User: The target is ribosome-binding factor A from Candidatus Peregrinibacteria: MASSKRPAMIGSVVREVVAPLLRECPRECDMVSLTEVEVSSDLSYATCFISALKVPDQAIVFLKSRLKDIHAHLAKALQIHRIPKVRFRIDPRTERGSRIEQLLQDS

The starting nanobody, numbered sequentially along its chain, is: QVQLQESGGGLVQAGGSLRLSCAASGSTSSIDYMGWYRQAPGKQRELVAVIGSTGTAYADSVKGRFTISRDNAKNTVYLQMDSLRPEDTAVYYCNAERIYEPDGEYWGQGTQVTVSS

A model of the two together, with the target as the first chain:
Amino acid sequence: MASSKRPAMIGSVVREVVAPLLRECPRECDMVSLTEVEVSSDLSYATCFISALKVPDQAIVFLKSRLKDIHAHLAKALQIHRIPKVRFRIDPRTERGSRIEQLLQDS
Amino acid sequence: QVQLQESGGGLVQAGGSLRLSCAASGSTSSIDYMGWYRQAPGKQRELVAVIGSTGTAYADSVKGRFTISRDNAKNTVYLQMDSLRPEDTAVYYCNAERIYEPDGEYWGQGTQVTVSS
């Protein structure tokens, strides 16, 4: 069993389930993308990083409303004992135009 | 950090109403979303309702019956639950999230709602 590859494989399935839903986000969000999926090493969480050109918080509200469907699809696709809890976060590199420069200067 | 205190749970007859409250304290100015989840015995915790600065969302099973609202002056969110059904019986958990922080998730202790037929 390839235990060190399981988070990456789960992340790929999460992306396949979540990415199509981005087209259903409110038009006010403009361009919405799923920039990264991180699965925790204990497989408890799958964190989906989202960016949107406008009103990214509306995209997250919409995606939260689809969580039950997302988890149901994951349960069918993964067939594992415990599926990870999906959560949504804003990609910090795309939320604020000058924030990336500020983070580099602060580090 | 953020502390969440739920109240308002209890026993109610089917068709009745309850109002849950969740007061947030601590570093509350950076909370982006507050909401309610529920967990019935033997089931996974599921989203019920969420409120942020630009909108709300509801689980399909509660749309039209439950209303989430907030009082920003009191850092409190409410869940008005009308037309309650036995299927709504669960422990209801308040949730708060900071969506710009990977680990920005906070939970209350839960409050029991029991809907009798």
């Amino acid at each position: 069993m390839a235990s060190s590859k399981r988070p990456a494989m789960i992340g790929s399935v999460v992306r396949e389930v979540v990415a199509p839903l981005l087209r259903e986000c409110p038009r006010e969000c403009d361009m919405v993308s799923l920039t990264e999926v991180e699965v925790s090493s204990d497989l408890s969480y799958a964190t989906c990083f989202i960016s949107a050109l406008k009103v990214p918080d509306q995209a997250i509200v919409f995606l939260k409303s689809r969580l039950k469907d997302i988890h149901a699809h994951l349960a069918k696709a993964l067939q594992i004992h415990r599926i990870p809890k999906v959560r949504f976060r804003i990609d910090p590199r795309t939320e604020r135009g000058s924030r990336i420069e500020q983070l580099l200067q602060d580090s | 950090q953020v502390q969440l205190q739920e109240s308002g749970g209890g026993l109610v007859q089917a068709g009745g109403s309850l109002r849950l409250s969740c007061a947030a304290s601590g570093s509350t100015s950076s909370i982006d979303y507050m909401g309610w989840y529920r967990q019935a015995p033997g089931k996974q915790r599921e989203l019920v309702a969420v409120i942020g600065s630009t909108g709300t969302a509801y689980a399909d099973s509660v749309k039209g019956r439950f209303t989430i609202s907030r009082d920003n002056a009191k850092n409190t969110v409410y869940l008005q639950m009308d037309s309650l059904r036995p299927e709504d019986t669960a422990v209801y958990y308040c949730n708060a999230e900071r969506i710009y922080e990977p680990d920005g998730e906070y939970w209350g202790q839960g409050t029991q709602v029991t809907v009798s037929s």

Everything said here about structures and binding comes from computed predictions, not measurements.

How does the first trial, Y100->Q in the nanobody's CDR3, fare?

Expert: It ranks worse. The tyrosine rests against the target's I90 and E95, while the glutamine variant has no reliably predicted binding position. Glutamine is flexible and polar, and probably cannot supply the broad surface that a ring offers I90.

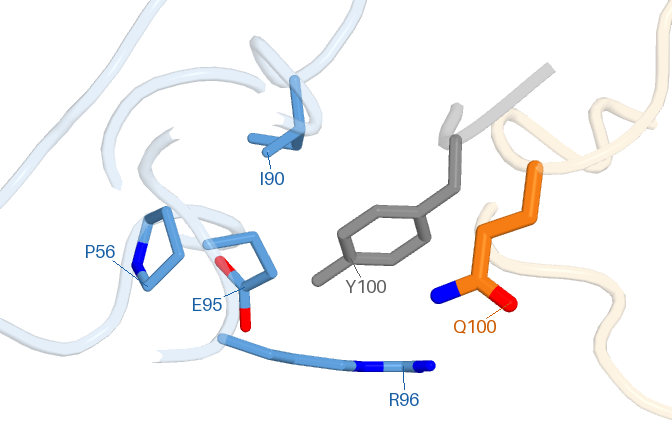
Y100->Q overlaid on the earlier pose near target P56, I90, E95 and R96, with the old side chain gray, the new one orange and target residues blue. Here and below, any dashes link polar atoms that lie close in one sampled model; only those that persist from model to model count as bonds in the text.

User: What about a hydrophobic side chain there, Y100->L?

Expert: This also ranks worse, again without a dependable placement. Leucine could suit the target's I90, but it is shorter than tyrosine and has no polar tip to set near E95. Hydrophobicity alone seems insufficient.

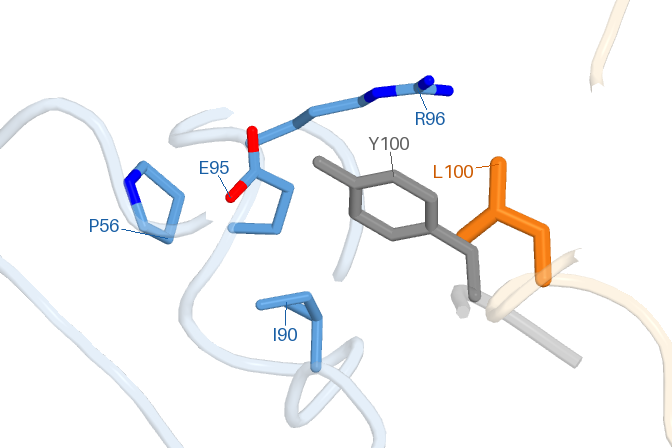
Y100->L overlaid on the earlier pose near target P56, I90, E95 and R96.

User: How does D103->Q, further along CDR3, compare?

Expert: The ranking is about the same, so the aspartate stays. Its salt bridge to the target's R87 gives way to a faint contact, and the nanobody's T54 loses its hold on target D57 and Q58. That salt bridge appears dispensable.

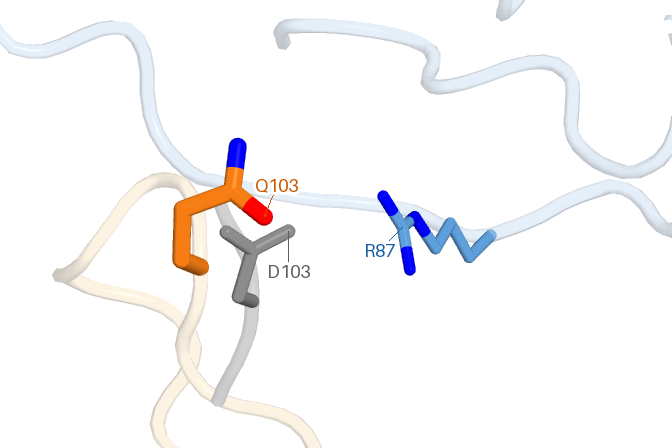
D103->Q beside target R87.

User: What happens with Y33->E, Y58->W and E105->M together?

Expert: The variant ranks far worse, and its placement is uncertain. Y33 in CDR1 covers the target's D57, I60 and V61 and hydrogen-bonds to the D57 backbone, so a glutamate might be repelled by that aspartate. Methionine cannot keep E105's salt bridge to target K85, and Y58 in CDR2 has no consistent contact to lose. No single replacement can be blamed.

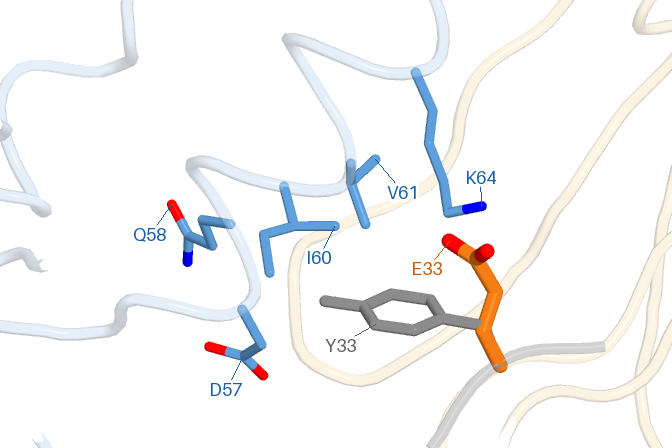
Y33->E overlaid on the earlier pose near target D57, I60, V61 and K64.

User: And P102->R in CDR3?

Expert: It ranks about level and is not kept. Arginine preserves the proline's backbone hydrogen bond to the target's R89 and adds a salt bridge to target E38. The backbone may matter more than the side chain here.

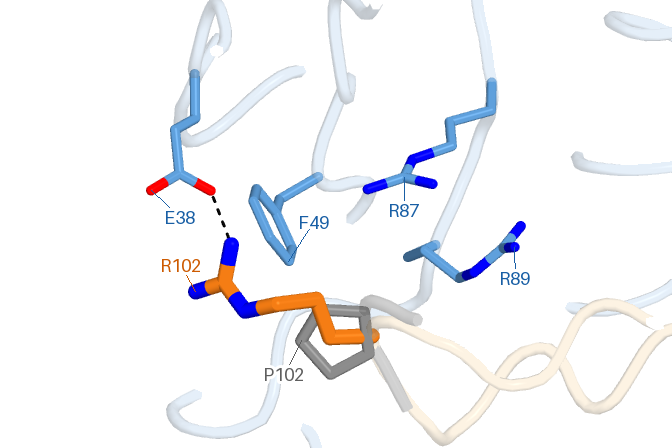
P102->R near target E38, F49, R87 and R89.

User: The next trial combines T54->R and G55->Y in CDR2 with E101->Q in CDR3. What is the result?

Expert: It ranks worse, with no trustworthy arrangement of the complex. Before the change, T54 hydrogen-bonds to the target's D57 and lies against Q58, G55 grazes target V61, and E101 bonds through its backbone to target R89. Two much larger neighbors might crowd CDR2, but the three effects cannot be separated.

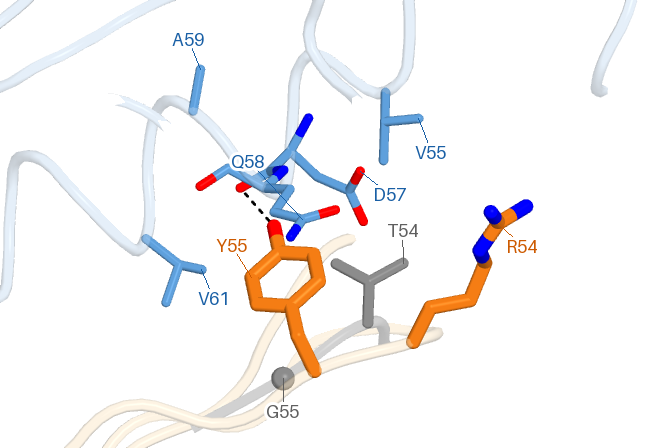
G55->Y and T54->R near target D57, Q58 and V61.

User: What does E105->W do at the end of CDR3?

Expert: The ranking hardly moves, and the glutamate stays. Tryptophan trades the salt bridge with the target's K85 for contact with Y45 and R87. The nanobody also shifts, so its Y33 reaches target K64 while its S53 loses a hydrogen bond to target D57. Gains and losses may cancel.

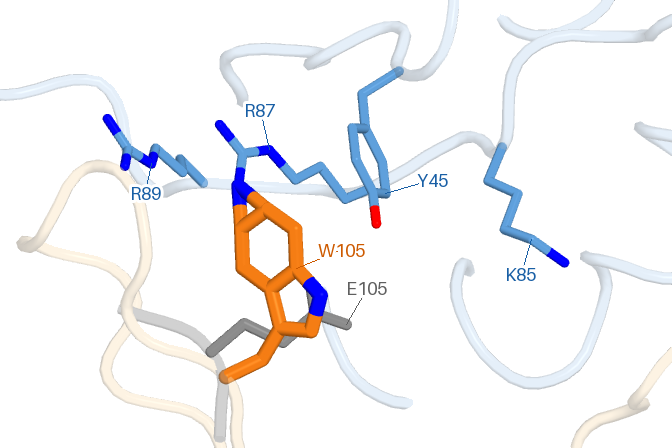
E105->W near target Y45, K85 and R87.

User: How about Y100->F, which keeps the ring?

Expert: Even this ranks worse, and the prediction finds no convincing fit. Only the hydroxyl is removed, which suggests that it matters alongside the ring. The tyrosine's contacts with target I90 and E95 include no steady hydrogen bond, so they do not fully explain this.

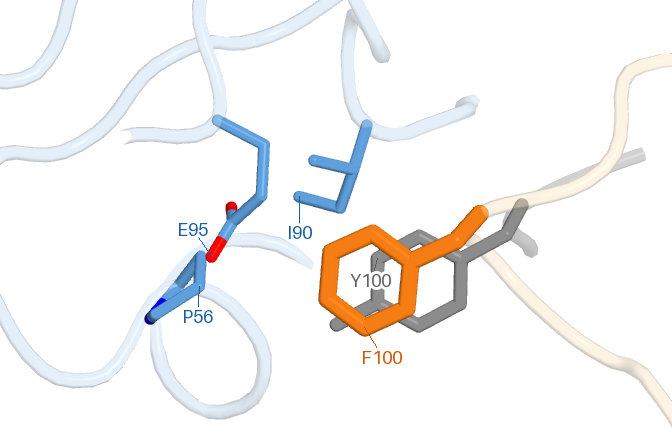
Y100->F near target P56, I90 and E95.

User: Does R98->S in CDR3 change anything?

Expert: It ranks much the same and is not adopted. Arginine only brushes the target's R89, and serine makes no lasting contact. The nanobody shifts, with its framework L47 moving from target K64 to S65, but the side chain at 98 seems to contribute little.

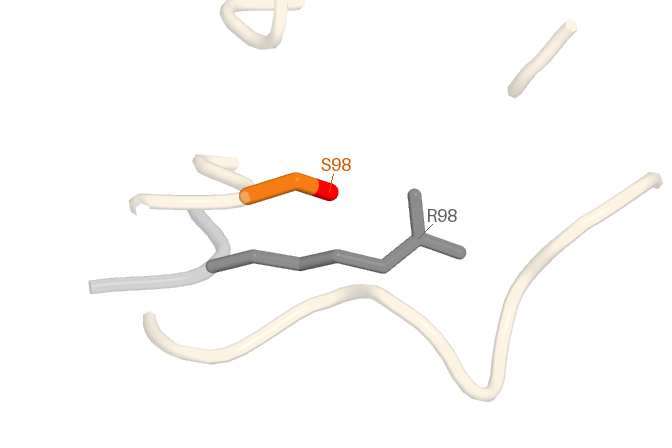
R98->S, with no target residue close enough to draw.

User: What comes of V50->L, A57->R and E101->D?

Expert: Together they rank far worse, leaving the binding position unresolved. In CDR2, the small V50 and A57 sit against the target's K64 and S65. Larger residues may not fit there, and arginine brings positive charge near that lysine. E101 contacts target R89 through its backbone, so the effect of shortening its side chain is unclear.

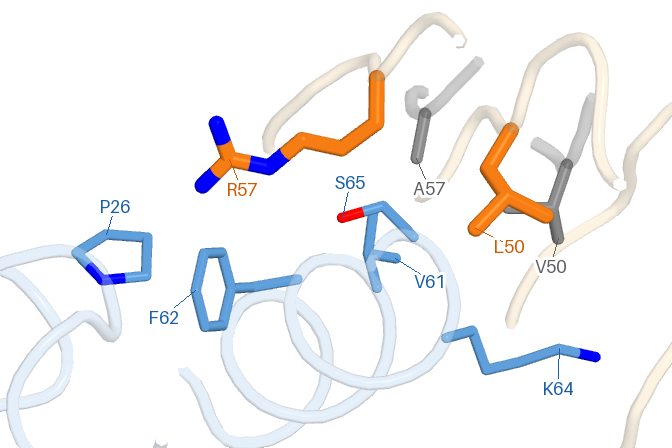
A57->R and V50->L near target V61, K64 and S65.

User: And V50->Y with T56->S and E105->Y?

Expert: This set ranks far worse too, with no credible docking. The nanobody's T56 only skims target V61, and giving up E105's salt bridge to target K85 is tolerated with tryptophan. A bulky ring replacing V50 against target K64 is therefore a plausible cause, though it is not tested alone.

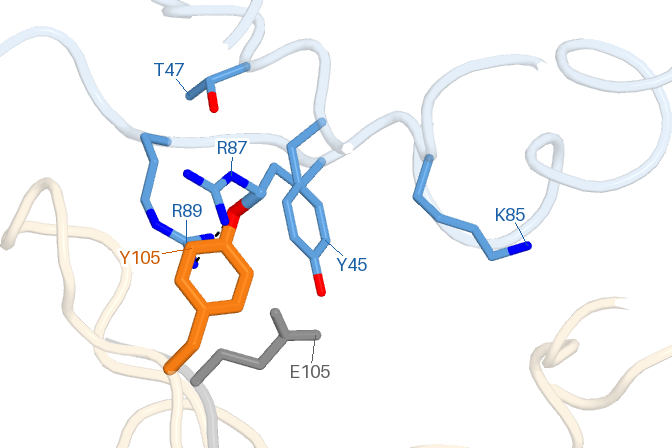
E105->Y near target Y45, K85 and R87.

User: How do E97->M, Y100->L and E101->A fare, all in CDR3?

Expert: They rank worse, and the complex is poorly defined. Methionine cannot form E97's salt bridges to the target's K64 and R89, while alanine could in principle keep the backbone bond at 101. Since Y100->L ranks worse by itself, this says little about the other two.

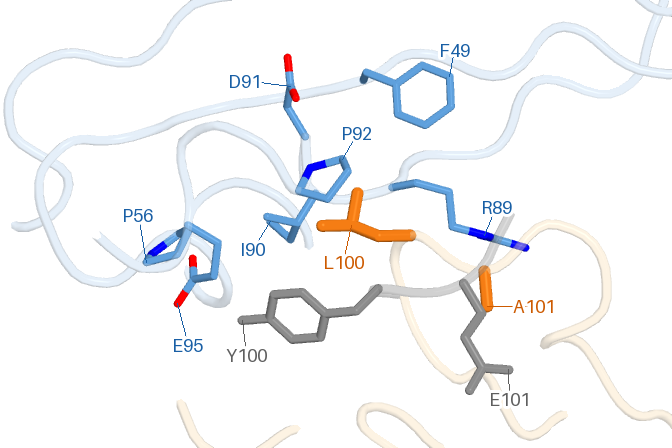
Y100->L and E101->A overlaid on the earlier pose near target R89, I90 and E95.

User: What about E97->P alone?

Expert: It ranks far worse, and no reliable pose emerges. Proline removes the negative charge linking the target's K64 and R89. It also restricts the backbone and lacks an amide hydrogen, so it may distort the base of CDR3 as well.

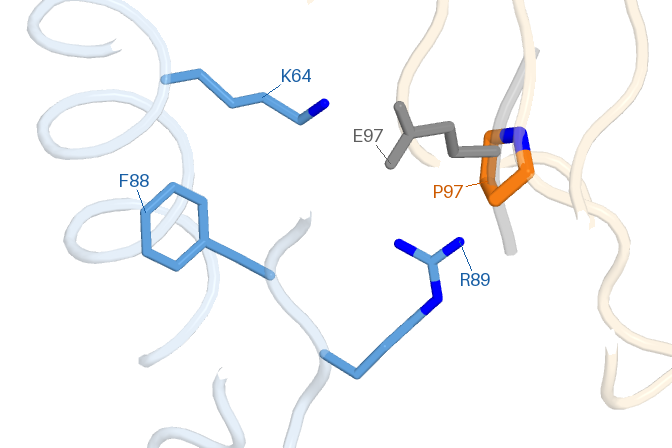
E97->P overlaid on the earlier pose near target K64, F88 and R89.

User: What follows from Y33->R, E97->Q and G104->Q?

Expert: The result ranks far worse, with the nanobody's position in doubt. Arginine replaces the ring lying on the target's D57, I60 and V61, and glutamine neutralizes E97. Both could be unfavorable near the positive target K64. G104 in CDR3 scarcely meets target R89, but may give the loop useful flexibility. Any of the three could contribute.

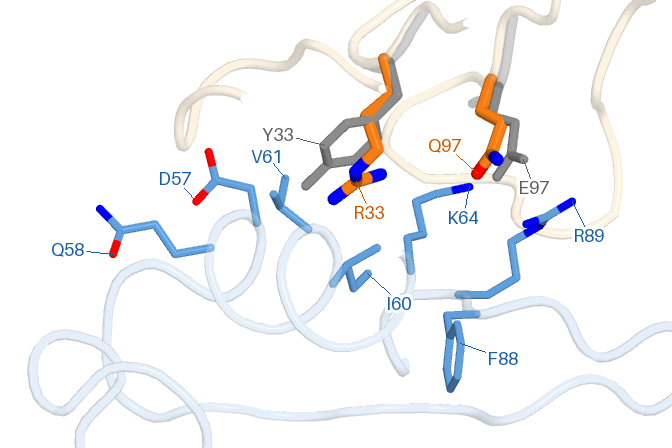
Y33->R and E97->Q overlaid on the earlier pose near target D57, V61, K64 and R89.

User: And Y33->N on its own?

Expert: This ranks far better and becomes the best design so far. Asparagine gives up the tyrosine's hydrogen bond and only lightly touches the target's D57, I60 and V61, but its neighbors rearrange. The nanobody's V50 moves from target K64 to V61, its S53 gains a backbone hydrogen bond to target D57 as T54 lets go, and its E97 lies closer against target K64. The ring may have kept the surfaces from settling together.

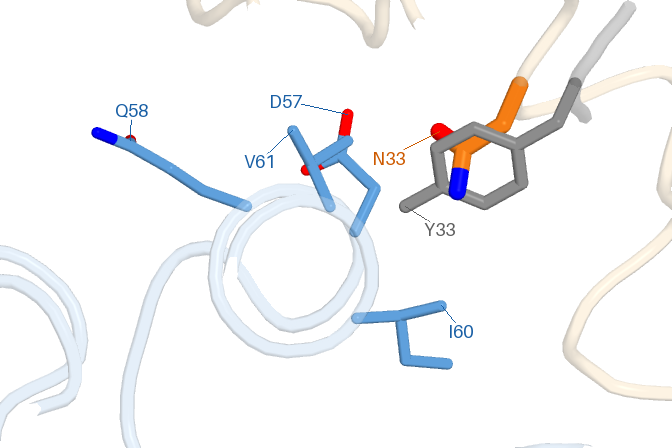
Y33->N near target D57, Q58, I60 and V61.

User: Building on that, what do N33->V, G55->Y and D103->N do?

Expert: They rank better, and all three are carried forward. Valine fits against the target's V61 and K64, where asparagine makes little contact. Tyrosine at 55 spreads over target P26, Q58, V61 and F62, a largely nonpolar patch that glycine hardly reaches. Asparagine at 103 gives up the salt bridge to target R87, while the nanobody's V50 regains target K64 and its E105 pairs with target K85.

The added nonpolar contact is a likely reason, but no replacement is isolated. G55->Y also appears in a set that ranks worse, so its value may depend on its neighbors.

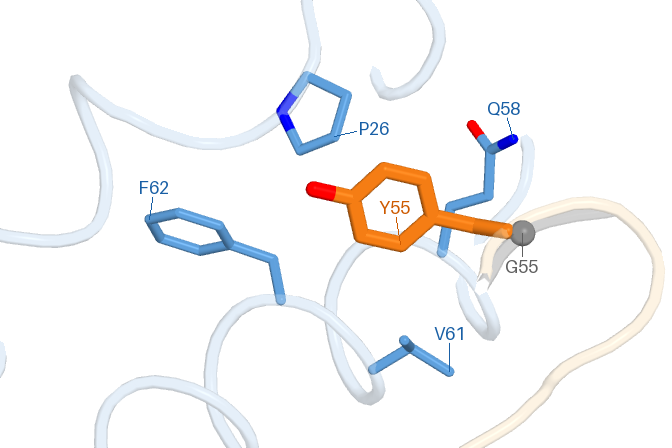
G55->Y near target P26, Q58, V61 and F62.

User: What about R98->K on this design?

Expert: It ranks about even with the best design so far, so arginine stays. Both side chains are positive and make only glancing contact with the target's R89, which fits a minor role for this position.

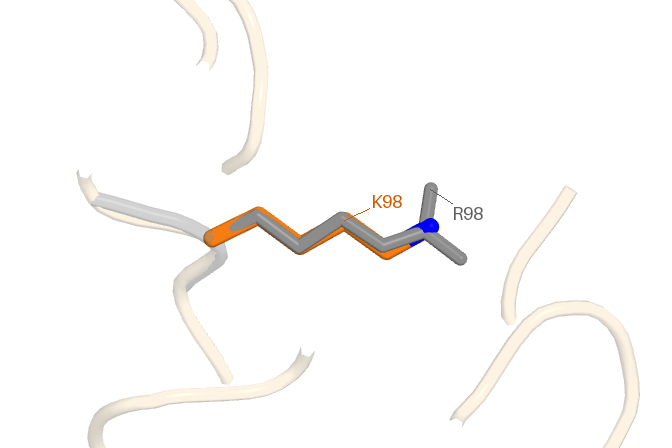
R98->K, with no target residue close enough to draw.

User: Which design is best overall, and what does this target want?

Expert: The best design carries Y33->V, G55->Y and D103->N: QVQLQESGGGLVQAGGSLRLSCAASGSTSSIDVMGWYRQAPGKQRELVAVIGSTYTAYADSVKGRFTISRDNAKNTVYLQMDSLRPEDTAVYYCNAERIYEPNGEYWGQGTQVTVSS

It ranks far better than the start, and its predicted interface is moderately confident.

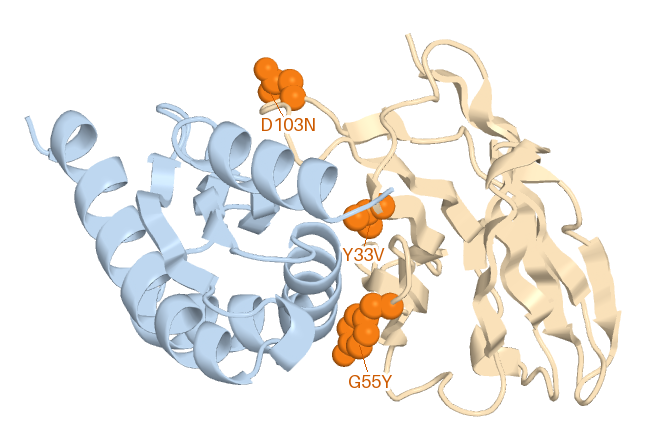
The final complex, with the target pale blue, the nanobody pale orange and side chains that differ from the start as orange spheres.

Against the target's helix from D57 to K64, the predictions favor a small, uncharged residue at nanobody position 33, with V50 beside it on target V61 and K64. In the best design, the nanobody's Y55 covers the patch around target P26 and F62, its S53 hydrogen-bonds to target D57, and its Y37 hydrogen-bonds to target K64.

In CDR3, they favor an acidic E97 between target K64 and R89, and specifically tyrosine at 100 against target I90 and E95. The nanobody's I99 adds nonpolar contact with target I60 and I90, and the backbone of 99, 101 and 102 bonds to the target strand at R89 and I90. Nanobody positions 98, 102, 103 and 105 tolerate the single replacements tried, without clear gain.

The predictions argue against replacing Y100 or putting proline at 97. Charge at 33, a neutral residue at 97 and extra bulk at 50 or 57 also look unfavorable, though that evidence comes only from combined replacements.